# Side-chain replacements in a minibinder against a Bacillales SIS-domain regulator

The target was a sugar isomerase (SIS) domain-containing transcriptional regulator from Bacillales: MEYSLLQKMKYAQQLTAQEKHIVDHILNNPEVVFESTAHELAQATYTSSSTIVRLCKKLGTQGYPDFQLKLALDYQRAPATLPPADHPFNELEDVRSAMDSVPYLYHQALEETRRLLNVSVLQRIANWVKESGRIDIYGSDMNYYLAQQACTKWNELGISAIAHNSPNMHYLNTMNPNVSTLSFVISHTGENQSMVDVAKILNVKNMNVIAITGNNHSSLSRQSTETLLSYGYNEQMRLSKMSSMVSVLYIFDILYMSSIRDSY

The starting design was an 87-residue minibinder: SYDSFLDAFRQILEAFQQEYAAAEDPKIKELARQIIEIARKMIKLLEDGGDDMTPAQAAEYDRMRKDLLKVMMEYWKEQYEYNAAHQ

Predicted complex (target, then binder):
Amino acid sequence: MEYSLLQKMKYAQQLTAQEKHIVDHILNNPEVVFESTAHELAQATYTSSSTIVRLCKKLGTQGYPDFQLKLALDYQRAPATLPPADHPFNELEDVRSAMDSVPYLYHQALEETRRLLNVSVLQRIANWVKESGRIDIYGSDMNYYLAQQACTKWNELGISAIAHNSPNMHYLNTMNPNVSTLSFVISHTGENQSMVDVAKILNVKNMNVIAITGNNHSSLSRQSTETLLSYGYNEQMRLSKMSSMVSVLYIFDILYMSSIRDSY
Amino acid sequence: SYDSFLDAFRQILEAFQQEYAAAEDPKIKELARQIIEIARKMIKLLEDGGDDMTPAQAAEYDRMRKDLLKVMMEYWKEQYEYNAAHQ
């Protein structure tokens, strides 16, 4: 499925402040693009023609003429209720618009997570999964459900895996040291105190702790043997949950697929 | 390059042939007809010239591309006003 140029602009990542200003100007005034040269658009946005061309290429087009043409096609496909002049494309998402936006946000989360992950670190963790007698996954709220789905998949392979939604101090204090245990701890900020406390206790017990977090400088990461960086969309807080869930799901599914291969 | 533009013009042609067939308003229908005509001429120019356009052909291409974008924008404005009036 090819994603529209409008969706790419609306949810673009790693734009400079100047590039975001240009994108916002276009989204609020779409007619400007059809009526203006790159030079005229540059003047209107206090930048250069070369900046406009680079932005067009960054957004996946061949340059400004290609960008204009693809935007015109997207405009034709826009919902009939979106006006051309004073009605910006970044208004409320209806169901039809959301059907296009959600796949883009998921794809963005997958691609950004893929860029953040280190193959060598993933391979080492995959080996620890294979070697461990038990897997523990700690996560609160929505992360607990991500932990449960990962444990369910591993359990179906005969791998002992348990999800925890809290530190469970009795469990932590009575763990059998003769069972090799690999622990995952999920916190996107890496500052959830309960998750940090779990990692501290496990670290004191000399257990391998894998942080799954969006911040490798977090309290959680500092208490952990390895860190797997997750991605969260950071332009709107409520969209961050959708993106981080997909990111964490992707990480666990990589390790799960490795476990399937090892079971042959 | 030419394959990307050619594909885009073919998509425009197909989309506006459908819009032309469906349009009830005479002004919207005429704008769709104009878009179809420009798109056909541009497709033919690209197929005939390919990578070997003369400077005169390249100038005509660029003029037609700008005209197409302008008429497409006018079509969208008229369609929006029509839909708003007929809810």
């Amino acid at each position: 499925m090819e994603y529209s140029l409008l969706q790419k602009m609306k949810y673009a990542q790693q734009l400079t402040a100047q590039e975001k200003h240009i994108v916002d100007h276009i989204l609020n005034n779409p007619e400007v693009v059809f009526e203006s040269t790159a030079h005229e658009l540059a003047q209107a946005t206090y930048t250069s023609s070369s900046t406009i061309v680079r932005l067009c290429k960054k957004l996946g087009t061949q340059g400004y003429p290609d960008f204009q043409l693809k935007l015109a096609l997207d405009y034709q496909r826009a919902p009939a209720t979106l006006p051309p002049a004073d009605h910006p494309f970044n208004e409320l998402e209806d169901v039809r618009s959301a059907m296009d936006s959600v796949p883009y946000l998921y794809h963005q989360a997958l691609e950004e997570t893929r860029r953040l992950l280190n193959v060598s670190v993933l391979q080492r963790i995959a080996n620890w999964v294979k070697e461990s007698g038990r897997i523990d996954i700690y996560g609160s709220d929505m992360n607990y459900y991500l932990a449960q789905q990962a444990c369910t998949k591993w359990n179906e392979l005969g791998i002992s895996a348990i999800a925890h939604n809290s530190p469970n101090m009795h469990y932590l204090n009575t763990m059998n040291p003769n069972v090799s245990t690999l622990s995952f701890v999920i916190s996107h900020t890496g500052e959830n105190q309960s998750m940090v406390d779990v990692a501290k206790i496990l670290n004191v017990k000399n257990m391998n702790v894998i942080a799954i977090t969006g911040n490798n400088h977090s309290s959680l990461s500092r208490q952990s043997t390895e860190t797997l960086l997750s991605y969260g969309y950071n332009e709107q807080m409520r969209l961050s949950k959708m993106s981080s869930m997909v990111s964490v799901l992707y990480i666990f599914d990589i390790l799960y697929m490795s476990s399937i291969r090892d079971s042959y | 390059s030419y394959d990307s533009f050619l594909d885009a013009f073919r998509q425009i042609l197909e989309a506006f042939q459908q819009e032309y067939a469906a349009a009830e308003d005479p002004k919207i229908k005429e704008l769709a007809r104009q878009i179809i005509e420009i798109a056909r001429k541009m497709i033919k120019l690209l197929e005939d010239g390919g990578d070997d356009m003369t400077p005169a052909q390249a100038a005509e291409y660029d003029r037609m591309r700008k005209d197409l974008l302008k008429v497409m924008m006018e079509y969208w404005k008229e369609q929006y006003e029509y839909n708003a009036a007929h809810q």

The site was largely helical. Binder helix 1 lay against target D66, L69, L73, Q76 and R77, while helix 3 covered target P65, Q68, L69, A72 and Y75 and reached E31, F34 and L82–P84. The target thus offered a nonpolar patch bordered by polar and charged side chains.

All structures and outcomes described here are computed predictions that have not been verified by experiment. Each variant was built on, and compared with, the best design so far, called the template.

## 1. W76→D

W76→D in binder helix 3 was predicted to impair binding severely. The tryptophan had rested against target Y75 and L82, whereas the aspartate variant could not be placed reliably on the target. A small, charged carboxylate probably could not stand in for the broad surface of the indole ring. The template kept W76.

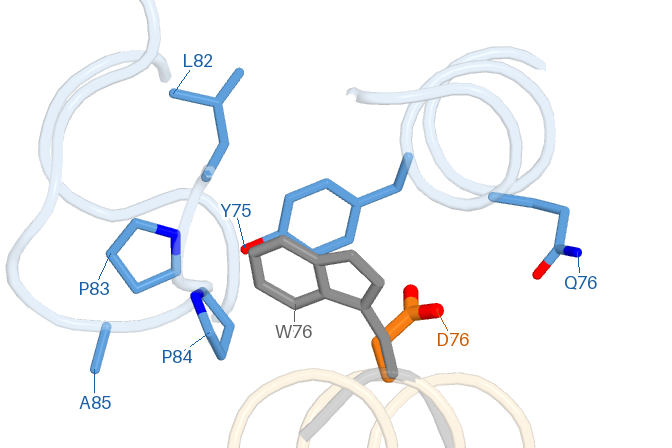
W76→D laid onto the earlier design's pose, with the old side chain in gray, the new one in orange, and target residues including Y75 and L82 in blue. Dashes in these pictures mark polar contacts in a single prediction; the text counts only contacts that most of the models share.

## 2. Q11→L

With Q11→L in helix 1, the binder roughly matched the template in predicted binding. Glutamine had touched target L73 and hydrogen-bonded to target R77; leucine kept only the L73 contact. Either the hydrogen bond contributed little, or nonpolar packing made up for it. Q11 was retained.

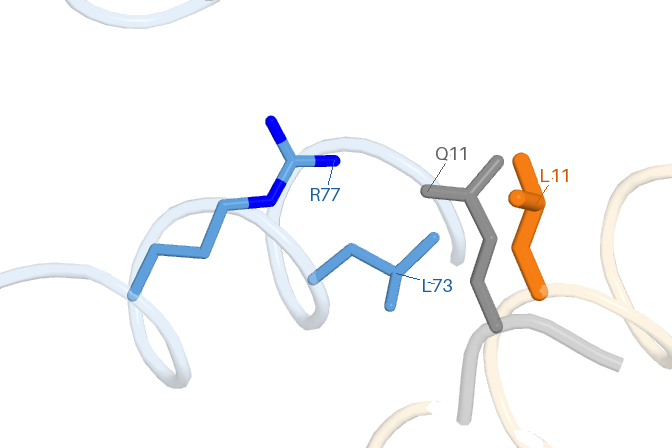
Q11→L beside target L73 and R77.

## 3. M72→Y

The M72→Y variant was a weaker predicted binder than the template. Methionine, on helix 3, had lain against target A72, and with tyrosine no dependable binding arrangement emerged. An alanine lets a partner helix come close, so the space may have suited a flexible chain better than a rigid ring. The replacement was set aside.

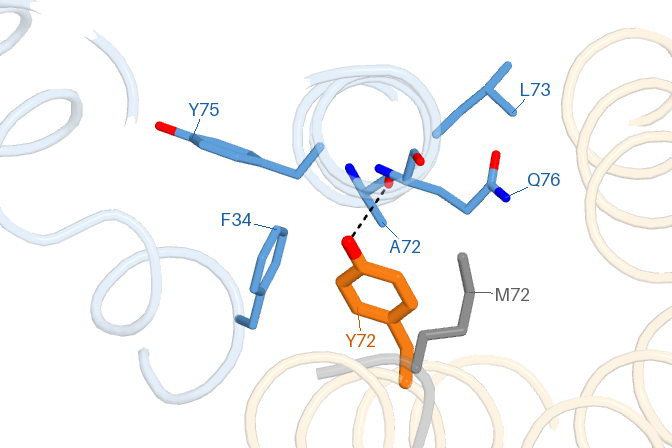
M72→Y among target F34, A72, L73, Y75 and Q76.

## 4. K77→L

K77→L, in helix 3, left modelled binding about as it was. Lysine had only grazed target E35, and leucine found no lasting partner. Nearby, binder W76 gained a contact with target P30, while binder M73 lost one with target E31. Position 77 seemed too peripheral for its charge to matter much, and K77 stayed.

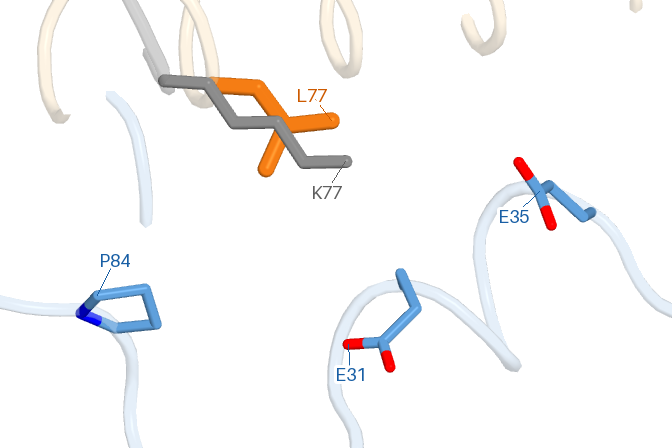
K77→L with target E31, E35 and P84.

## 5. M72→T

In the model, M72→T appeared to impair binding. Where methionine had met target A72, threonine left the binder's placement uncertain. Being short and β-branched, threonine may have failed to reach across the interface, and it is also less favorable in a helix. M72 was kept.

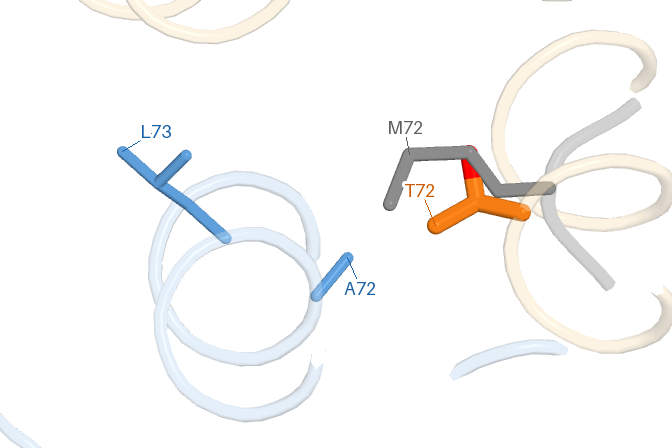
M72→T near target A72 and L73.

## 6. F5→Q

With F5→Q near the start of helix 1, the binder was predicted to outperform the template. Phenylalanine had pressed against the acidic target D66. Glutamine touched both D66 and target L69, although binder W76 lost its contact with target L82. A polar amide was plausibly a better neighbor for a carboxylate than a nonpolar ring that shielded it from water. This variant became the template.

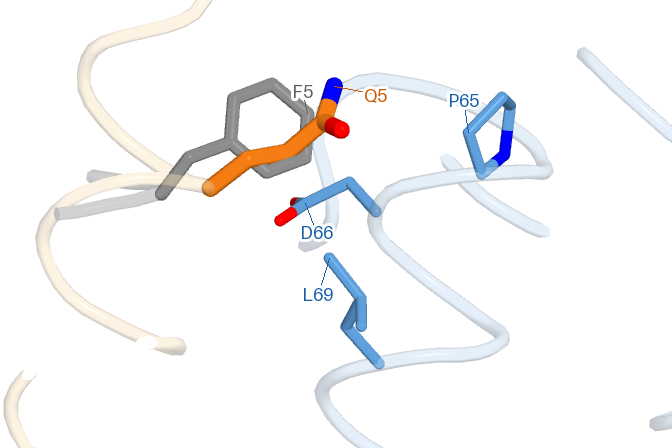
F5→Q alongside target P65, D66 and L69.

## 7. Q11→Y

The Q11→Y variant differed little from the template in computed binding. Tyrosine lay against target L73 and R77 but lacked glutamine's hydrogen bond to R77. Binder A8 gained packing with target L69 and L73, as did binder I12 with L73. Meanwhile, binder S4 lost hydrogen bonds to target D66 and K70, and binder Q5 lost contact with D66. These shifts may have cancelled out, and Q11 remained.

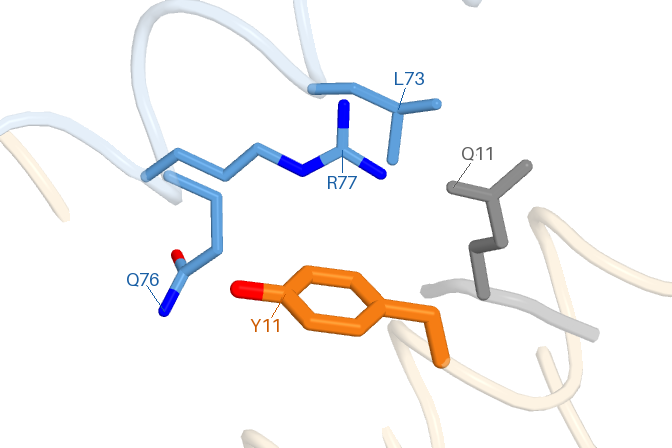
Q11→Y with target L73, Q76 and R77.

## 8. M73→R

M73→R, in helix 3, left predicted binding essentially unchanged. Methionine had contacted target E31 and F34, whereas arginine formed a salt bridge with target E35. On helix 1, binder S4 lost its hydrogen bond to target D66, and binder Q5 lost packing with target D66 and L69. The ion pair apparently did no more than repay these losses, so M73 stayed.

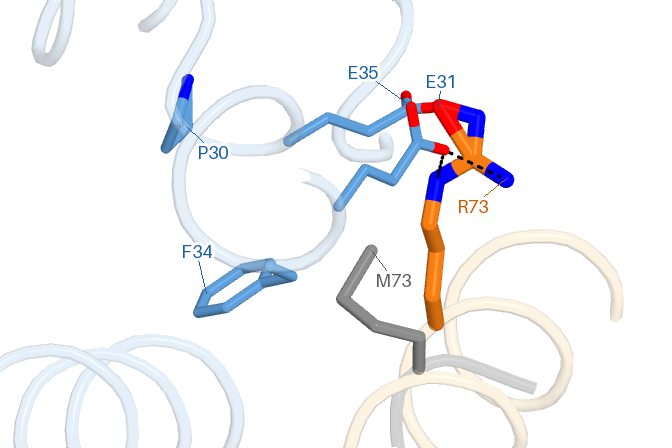
M73→R near target P30, E31, F34 and E35.

## 9. R65→K

R65→K in helix 3 was predicted to impair binding. Both side chains contacted target P65 and L69, but arginine's hydrogen bond to target Q68 gave way to one from lysine to the P65 backbone. Binder A8 and I12 gained nonpolar contacts, while binder Q5 lost target D66 and binder W76 lost target F34 and A72. Since the charge was conserved, arginine's reach and hydrogen-bonding geometry probably mattered. R65 was retained.

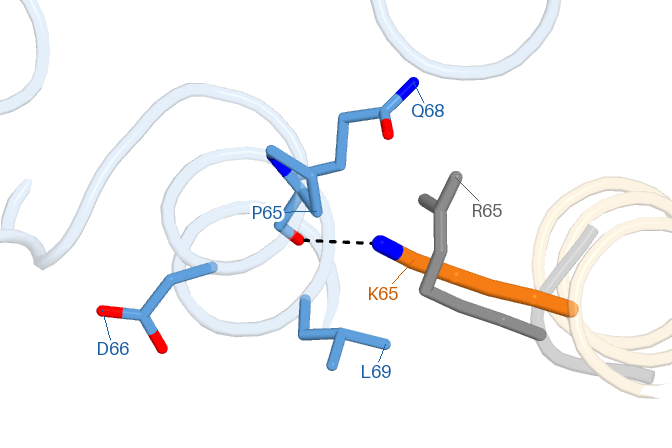
R65→K beside target P65, D66, Q68 and L69.

## 10. M72→N

With M72→N in place, the binder fell far below the template in predicted binding. No trustworthy arrangement of the complex was found, so new contacts could not be assigned. Asparagine's short, polar side chain was presumably a poor match for the methyl group of target A72. Together with the tyrosine and threonine results, this suggested a need for a long, flexible, nonpolar chain, and M72 was kept.

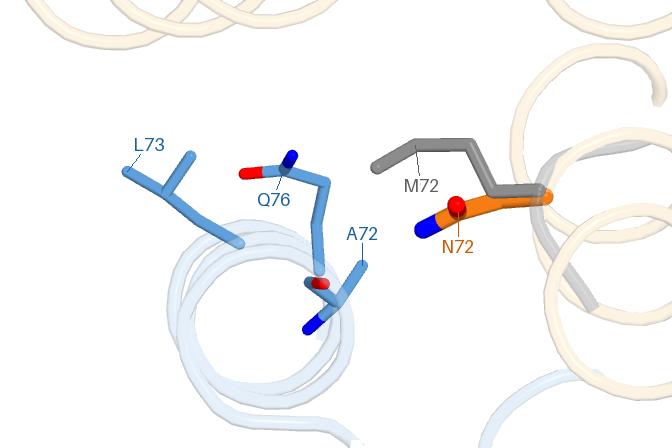
M72→N laid onto the earlier design's pose, with target A72, L73 and Q76.

## 11. Y80→R

The Y80→R variant was a much stronger predicted binder than the template. Tyrosine, late in helix 3, had rested on target P84; arginine instead formed a salt bridge with target E31. On helix 1, the backbone of binder S1 gained a hydrogen bond to target Q62, and binder Q5 gained bonds to target Q62 and D66. Binder S4 lost its bond to D66, and binder R65 its contact with target L69. Charge pairing at the acidic edge of the site was the likeliest source of the gain. This variant, carrying Q5 and R80, became the template.

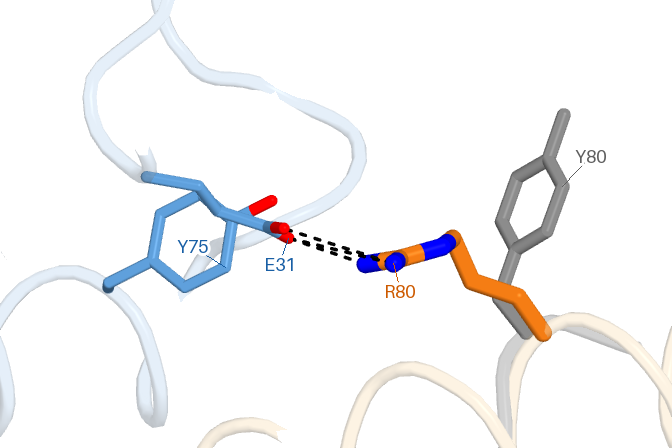
Y80→R with target E31 and Y75, the old binder laid onto the new pose.

## 12. Q5→I

Q5→I weakened modelled binding. Glutamine had hydrogen-bonded to target Q62 and D66 and packed against D66 and L69, whereas isoleucine only brushed the latter two. The backbone bond from binder S1 to target Q62 also disappeared. Like the original phenylalanine, a nonpolar residue seemed ill suited to this polar rim. Q5 stayed.

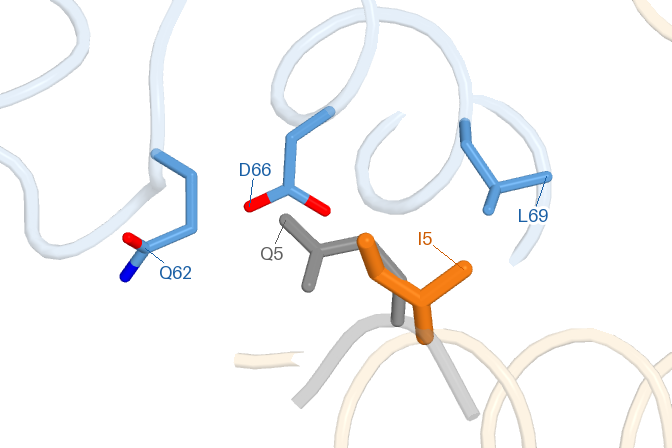
Q5→I near target Q62, D66 and L69.

## 13. W76→Y

In the model, W76→Y appeared to impair binding greatly. In this template, tryptophan spanned target F34, A72 and Y75 and hydrogen-bonded to target Q76. Tyrosine made hydrogen bonds to the target backbone at A72 and Q76 and lay against Y75 and Q76, but no longer packed with F34 or A72. Binder S1 and Q5 lost their hydrogen bonds, although binder S4 and R65 gained contacts. The smaller ring probably could not cover the nonpolar patch as the indole had. W76 was retained.

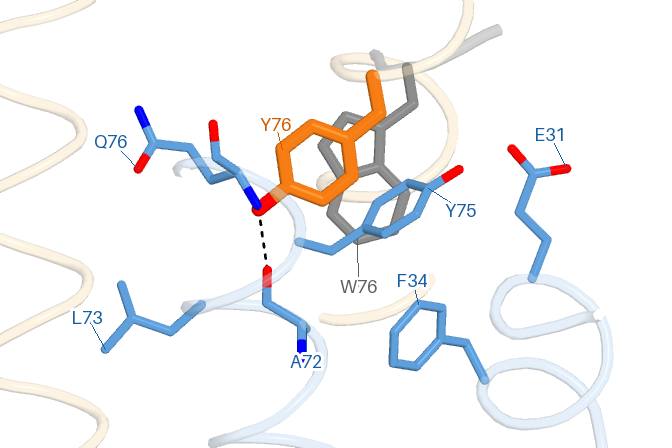
W76→Y among target residues including F34, A72, Y75 and Q76.

## 14. F9→L

With F9→L in helix 1, the binder surpassed the template in predicted binding. Both residues contacted target L69. Binder S4 regained its hydrogen bond to target D66, binder Q5 met target P65, and binder R65 again touched target L69. The bonds from binder S1 and Q5 to target Q62, and from Q5 to D66, were lost. The smaller leucine may have let the helices settle better, though the contacts alone did not explain the gain. This variant became the template.

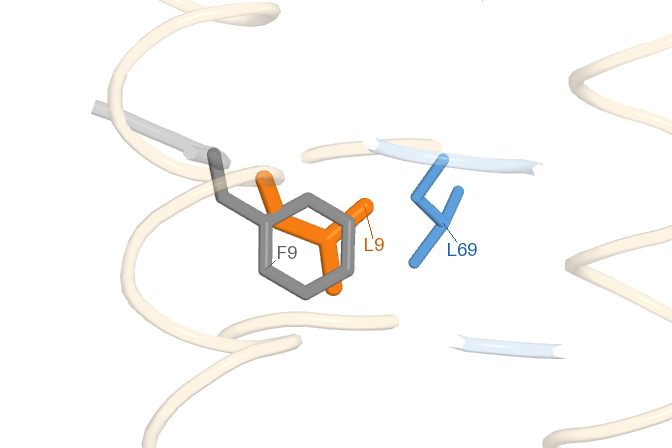
F9→L beside target L69.

## 15. S4→H

The S4→H variant was about equal to the template in predicted binding. Serine, early in helix 1, had hydrogen-bonded to target D66 and K70. Histidine kept the K70 bond and lay against target Q62 and K70, apparently trading one hydrogen bond for packing of similar worth. S4 was kept.

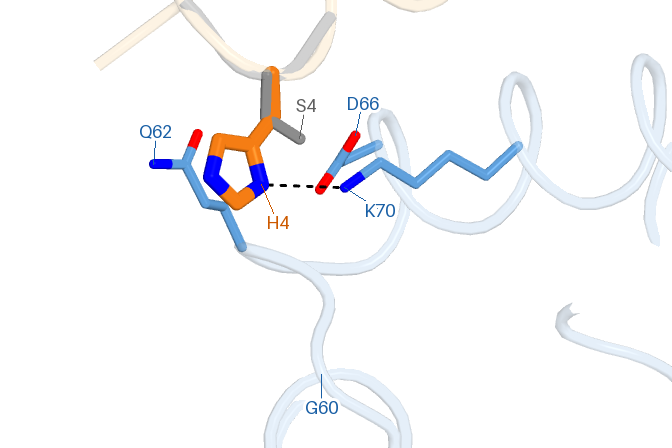
S4→H with target G60, Q62, D66 and K70.

## Final design and preferences of the site

The best design carried F5→Q + F9→L + Y80→R. It had a confidently modelled interface and was predicted to bind far better than the starting design.

Final sequence: SYDSQLDALRQILEAFQQEYAAAEDPKIKELARQIIEIARKMIKLLEDGGDDMTPAQAAEYDRMRKDLLKVMMEYWKEQREYNAAHQ

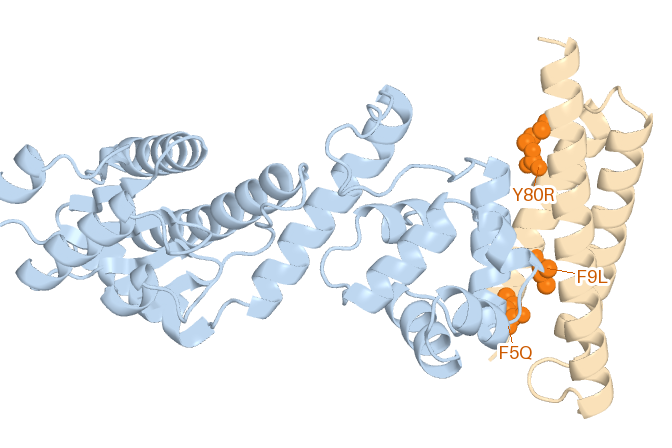
The final complex, with the target in pale blue, the binder in pale orange, and side chains that differ from the start as orange spheres.

The predictions favored a nonpolar center carried by binder helix 3. Tryptophan at position 76 covered target F34, A72 and Y75, and methionine at 72 fitted against target A72. On helix 1, leucine at 9 suited target L69 better than phenylalanine did. Binder I12, F16, E19 and L69 also contacted the target but were not varied.

Around this center, the predictions favored polar side chains matched to the rim: arginine at binder position 80 for target E31, arginine at 65 for target Q68, and glutamine at 5 beside target D66. Binder positions 4, 11, 73 and 77 tolerated the replacements tried without benefiting, even when a new salt bridge formed at 73.

The predictions argued against aspartate or even tyrosine at binder position 76, a bulky ring or a short polar chain at 72, lysine at 65, and nonpolar residues at 5.